# A minibinder for a cyclic nucleotide-binding domain

Target, a cyclic nucleotide-binding domain-containing protein from Nocardioidaceae: MRLHPQNKKIRMLRALPLFADCKTRELAEVAAIADEIQLPAGRVMARENAEGGEFIVIAEGTAEVTAEVQHGDQSIADLGPGDFFGEIALVTGRRRNATVVATSPVRALVIEGHAFLSLLEHSPRIRARVETAVAERLARAS

Starting binder, 64 residues: MEEEEKKKRIRKLKREILKLVKKVKPNPEEVEKFKEKLKKSKSFEDLIKIFRLLLEKYKNIYIY

Modelled complex:
Amino acid sequence: MRLHPQNKKIRMLRALPLFADCKTRELAEVAAIADEIQLPAGRVMARENAEGGEFIVIAEGTAEVTAEVQHGDQSIADLGPGDFFGEIALVTGRRRNATVVATSPVRALVIEGHAFLSLLEHSPRIRARVETAVAERLARAS
Amino acid sequence: MEEEEKKKRIRKLKREILKLVKKVKPNPEEVEKFKEKLKKSKSFEDLIKIFRLLLEKYKNIYIY
């Protein structure tokens, strides 16, 4: 029996901590707006000072967050499977001030920013999870 | 029950924003101004507006 492409994506979403408690209908909504991508090591996934953007969830692989400072780049964080980014820039409307670069081959889910914000307006469980994640990210911002 | 969970998330976000305010080492008067803004906030949107003010003023807060 061949699985529907959306069903495969739903399985991937359910395996990610951000979506683990979502109901099937909520996951189908996310699957409809999310694109799966594969990127090689070294690919810039989000660039410092860029406007607009995407919400990105890492399913496999690793990435590094860096920021340009007075004497080169500073490493801010390391990201791995289950981690995501872009949500703070999107909910605040502020430009990113750090760059995310793949440090291994990466499989990720990408949601366009307007679609992400619309998702938060219409999906209370996903909204609640993102609100919690923002608080956790702020706890780490120092 | 859902309202109680939302209030809990709001309280948590307030605490984290206040910690961040203190970490960027503003003067005591500025700390009190942010405390008053946080006290009046009742929604995630209110708190994000306060966080945006921090981002505008303090460049050592990284977002990605």

The target offers a largely nonpolar helical surface (I88, V91, T92, V134, A135, L138) bordered by charged R94, R127 and E131. Nearby, V65 and F85 help line a pocket. The starting binder lays helices 1 and 3 across the surface and places Y64, the end of its tail, in the pocket.

Every structure and every effect on binding described here is a computed prediction, not a measurement. Each variant is made from, and compared with, the current lead, initially the starting binder. Mutations are always in the binder.

## E16→M + E45→I

E16→M + E45→I is predicted to be very damaging, and no reliable complex emerges. In helix 1, E16 lies against target A135 and A139; in helix 3, E45 forms a salt bridge with target R127. Isoleucine cannot make that bridge, though either mutation could be responsible.

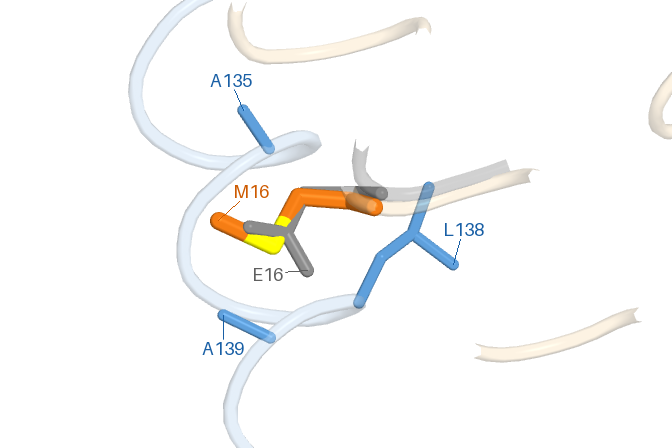
E16→M near target A135, L138 and A139, with the old side chain gray, the new one orange and target residues blue. In every panel, a dashed line is a polar contact in that particular model; only those that persist from model to model count as bonds in the text.

## K23→R + E56→D

With K23→R + E56→D, predicted affinity increases. R23, in helix 1, retains lysine's contact with target S142 and adds a hydrogen bond to the backbone of target L138. The shorter D56 preserves helix 3's salt bridge to target R94. Arginine's broad hydrogen-bonding head may contribute, but the mutations are not separated. This variant becomes the current lead.

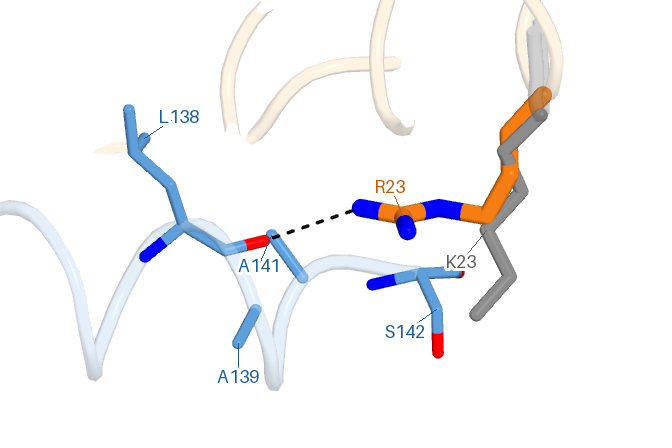
K23→R beside target L138, A139, A141 and S142.

## R9→M + E16→L + F51→A

R9→M + E16→L + F51→A is expected to hurt badly, leaving the binder's placement uncertain. Methionine cannot reproduce R9's salt bridge to target E131, and leucine removes the charge beside target A139. Alanine lacks the ring that F51 sets against target I88, T92 and L138, plausibly leaving a cavity.

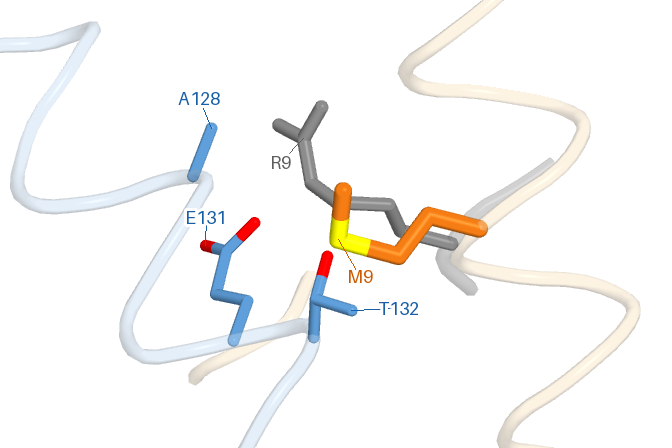
R9→M near target A128, E131 and T132.

## R23→K + I50→V

R23→K + I50→V is predicted to be harmless, and the lead stands. Lysine hydrogen-bonds to the target backbone at A141 instead of L138, while helix 3's position 50 has no lasting target contact with either residue. Arginine thus appears dispensable at 23.

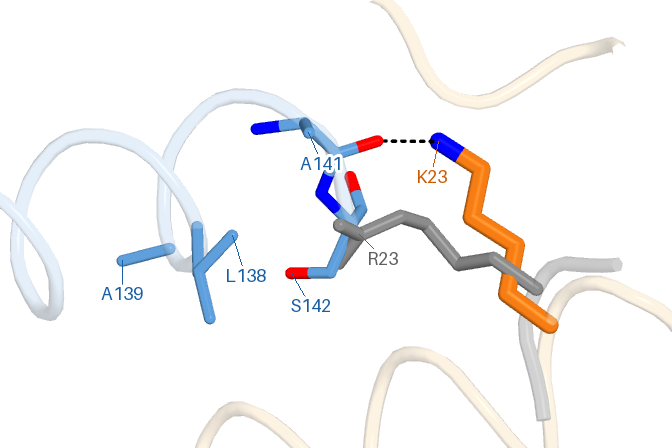
R23→K beside target L138, A139, A141 and S142.

## E16→Q + R23→L + I63→R

The modelled interaction gets much weaker with E16→Q + R23→L + I63→R, and no dependable binding mode is found. Glutamine neutralizes position 16, and leucine cannot make R23's hydrogen bond. In the tail, I63 contacts target I88, A89 and R94, so arginine there would bring charge to a partly nonpolar, already positive site.

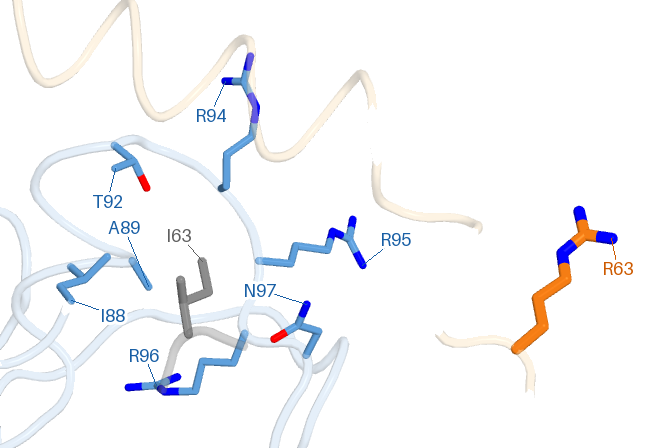
I63→R laid onto the earlier design's pose, near target I88, A89, R94 and N97.

## K12→Q + L20→P + K59→F

K12→Q + L20→P + K59→F is predicted to be severely harmful, with no convincing complex. K12 lies against target A135 and E136, K59 only grazes target N97, and L20 has no persistent target contact. Proline at 20 may disrupt helix 1, since it cannot donate a backbone hydrogen bond.

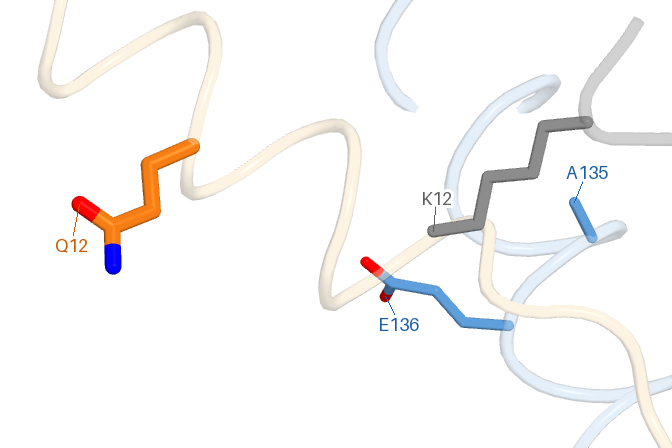
K12→Q laid onto the earlier design's pose, beside target A135 and E136.

## R23→K + Y62→K

R23→K + Y62→K leaves predicted affinity essentially unchanged and is not kept. K23 hydrogen-bonds to the backbone of target A141 and S142. In the tail, K62 keeps tyrosine's contact with target A67 but trades target I76 for a salt bridge to target E48 and a hydrogen bond to the target's E68 backbone. Polar gains may offset lost packing.

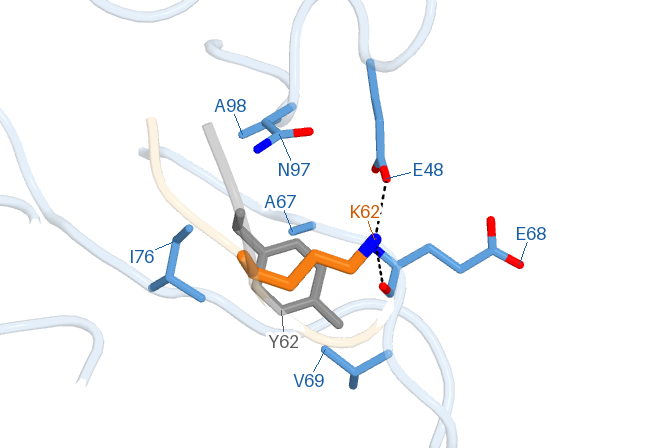
Y62→K among target E48, A67, E68 and I76.

## K14→R + K49→E

K14→R + K49→E is predicted to be advantageous and becomes the current lead. Neither position, in helices 1 and 3 respectively, steadily touches the target before or after, although binder F44 gains contact with target V91. The contacts leave the gain largely unexplained; altered overall charge or helix stability may contribute.

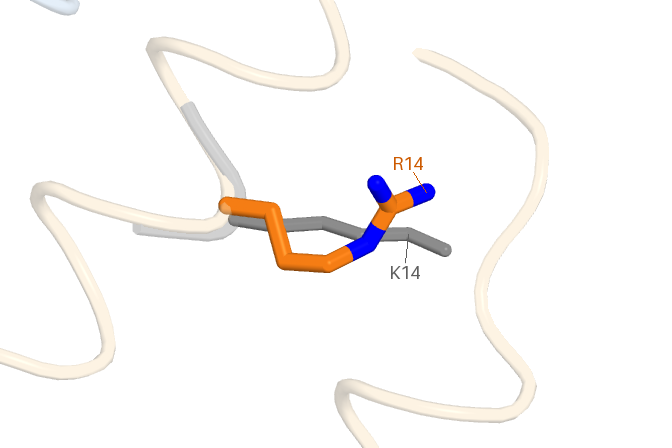
K14→R, with no target residue close enough to draw.

## F44→H + Y64→W

Predicted affinity decreases sharply with F44→H + Y64→W. Helix 3's F44 covers target V91, E131 and V134, whereas the more polar histidine hydrogen-bonds to target T132 and the A128 backbone. The bulkier W64 reaches target A77 and L79 but loses tyrosine's hydrogen bonds to target R96 and R137. The binder shifts and R9 loses its salt bridge, suggesting that the new contacts come at the expense of overall fit.

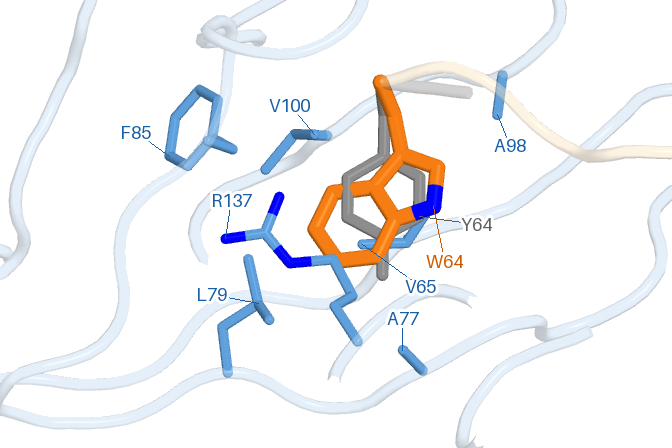
Y64→W among target V65, A77, L79, F85 and R137.

## I61→Q + Y64→H

I61→Q + Y64→H is expected to hurt greatly, and the complex cannot be modelled with confidence. I61 binds target N97 through its backbone, which glutamine could also do. Suspicion therefore leans toward histidine, smaller and more polar than the tyrosine nestled against target V65, F85 and V100.

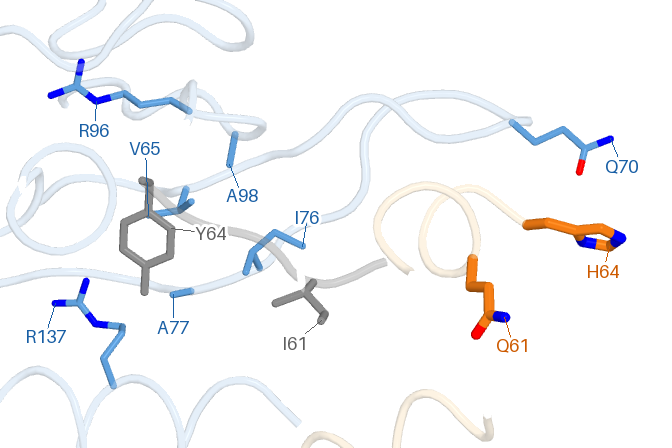
I61→Q + Y64→H laid onto the earlier design's pose, near target V65, I76, A98 and R137.

## K12→R + I48→M + Y62→K

The modelled interaction gets stronger with K12→R + I48→M + Y62→K. R12 stays against target A135. In helix 3, M48 keeps isoleucine's contacts with target V91 and T92 and extends to V134, as suits a longer, flexible nonpolar chain. K62 leaves target A67 and I76 and makes a backbone-to-backbone hydrogen bond with target S142. Binder R52 also loses its like-charge approach to target R94, along with hydrogen bonds to the target backbone. No mutation can be credited alone, and all three enter the current lead.

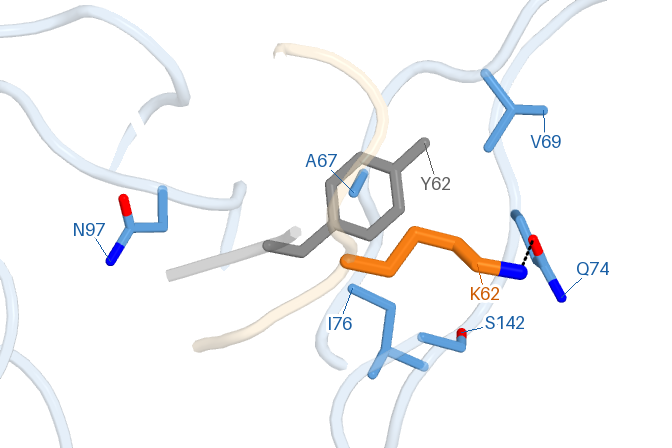
Y62→K with target A67, I76, N97 and S142.

## K6→R + L13→I

K6→R + L13→I is predicted to be tolerated, without displacing the lead. Position 6 remains away from the target. Further along helix 1, I13 keeps leucine's contact with target A135 and exchanges V134 for E131, apparently an even trade between similarly sized nonpolar residues.

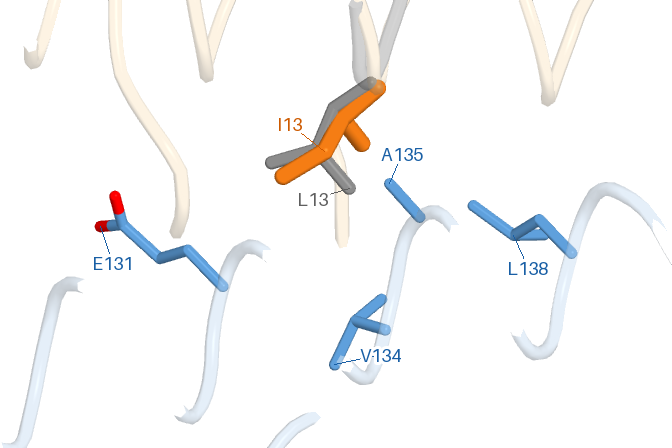
L13→I beside target E131, V134, A135 and L138.

## P26→D + S43→T

P26→D + S43→T is predicted to be harmful. Both sit in loops, without sustained target contact in either form. Binder R23 loses its hydrogen bond to target L138, while the tail gains others. Altered loop geometry could be the cause, but the contacts offer no direct explanation.

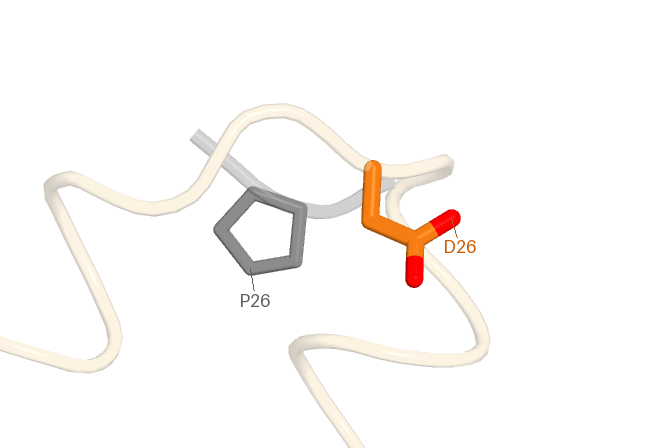
P26→D, with no target residue near enough to show.

## E16→K + R52→M + K59→P

With E16→K + R52→M + K59→P, predicted affinity decreases steeply. K16 retains target A139 but loses L138. Helix 3's M52 stays by target R94 and exchanges T92 for I88 and N97, while P59 leaves target R94's like charge and meets V69. Binder R12, L13 and L20 also lose contacts, suggesting that helix 1 sits less snugly.

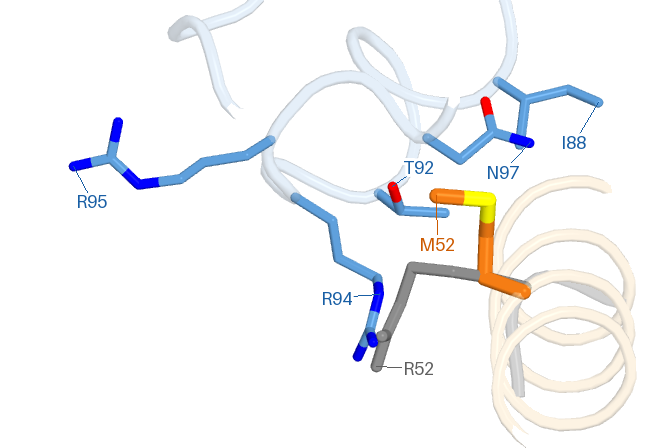
R52→M, with the old binder laid onto the new pose, near target I88, T92, R94 and N97.

## E16→M + L55→E

E16→M + L55→E is predicted to be highly damaging. In helix 3, E55 turns leucine's packing against target R94 into a salt bridge, but M16 moves from target L138 and A139 to V91. The binder is displaced, and R9 loses target E131. An added ion pair seemingly cannot make up for the rearrangement.

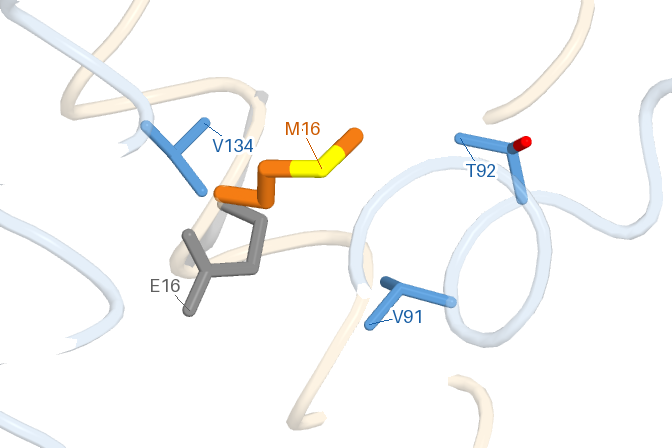
E16→M, with the old binder laid onto the new pose, near target V91, T92 and V134.

## R52→M + N60→D

The modelled interaction gets weaker with R52→M + N60→D. Methionine retains arginine's contacts with target T92 and R94, while the tail's D60 loses a faint contact with target S142. These small local changes explain little, though binder E16 and I17 also lose target L138.

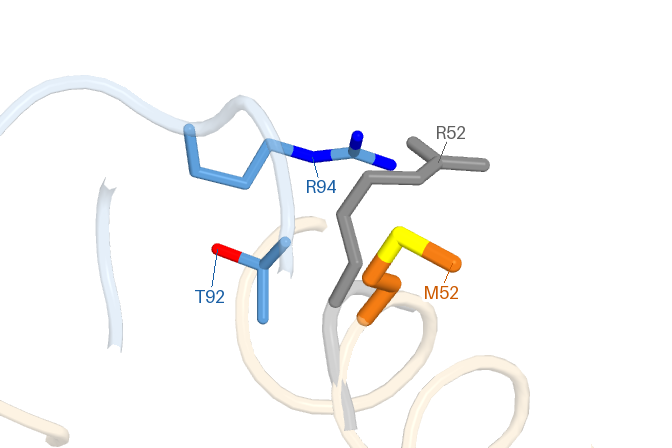
R52→M beside target T92 and R94.

## R9→L + I63→M

R9→L + I63→M is expected to hurt considerably. L9 still touches target E131 but forfeits the salt bridge and contact with A128. M63 keeps target I88, R137 and L138, loses A141, and meets N97 through a backbone hydrogen bond instead of packing. The missing ion pair is a plausible cause, though not an isolated one.

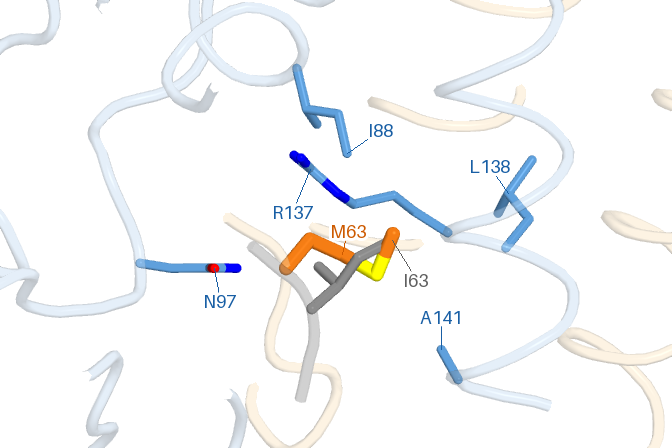
I63→M among target I88, N97, R137, L138 and A141.

## L13→I + E16→K

Predicted affinity decreases with L13→I + E16→K. I13 again trades target V134 for E131, and K16 keeps glutamate's contacts with target L138 and A139. Since L13→I is tolerated alongside K6→R, the charge reversal is the likelier cause, perhaps because it adds positive charge to an already basic helix.

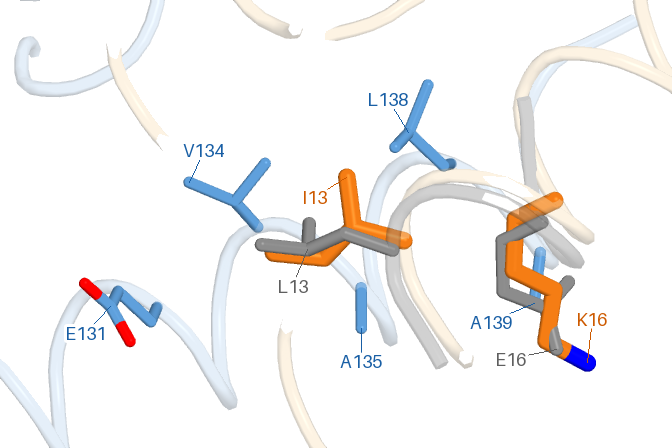
L13→I + E16→K beside target E131, V134, A135, L138 and A139.

## The final design

The best design carries K12→R + K14→R + K23→R + I48→M + K49→E + E56→D + Y62→K. Its predicted binding is far better than that of the start, and its interface is modelled with confidence.

Final binder: MEEEEKKKRIRRLRREILKLVKRVKPNPEEVEKFKEKLKKSKSFEDLMEIFRLLLDKYKNIKIY

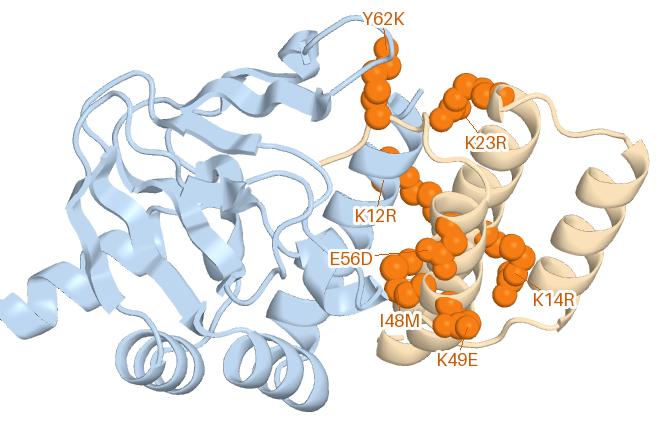
The final complex, with the target pale blue, the binder pale orange and side chains that differ from the start as orange spheres.

## What the target wants

The predictions favor a nonpolar center: binder F44, M48 and F51 over target I88, V91, T92, V134 and L138, with leucine or isoleucine at binder 13 against target A135. In the binder's tail, they favor isoleucine at 63 and tyrosine in the pocket at 64, while 62 accepts tyrosine or lysine.

At the rim, they favor complementary charges: binder R9 for target E131, E45 for target R127, and an acid at 56 for target R94. Binder 23 can offer either arginine or lysine to the target backbone. E16 is worth keeping although it shows no salt bridge to the target, because every variant replacing it is predicted to bind more weakly.

The predictions disfavor variants that shrink or add polarity to the nonpolar center, swap Y64 for another ring, replace R9, R52 or L55, or put proline within helix 1. Because the mutations always come in combination, these preferences for individual positions remain inferences.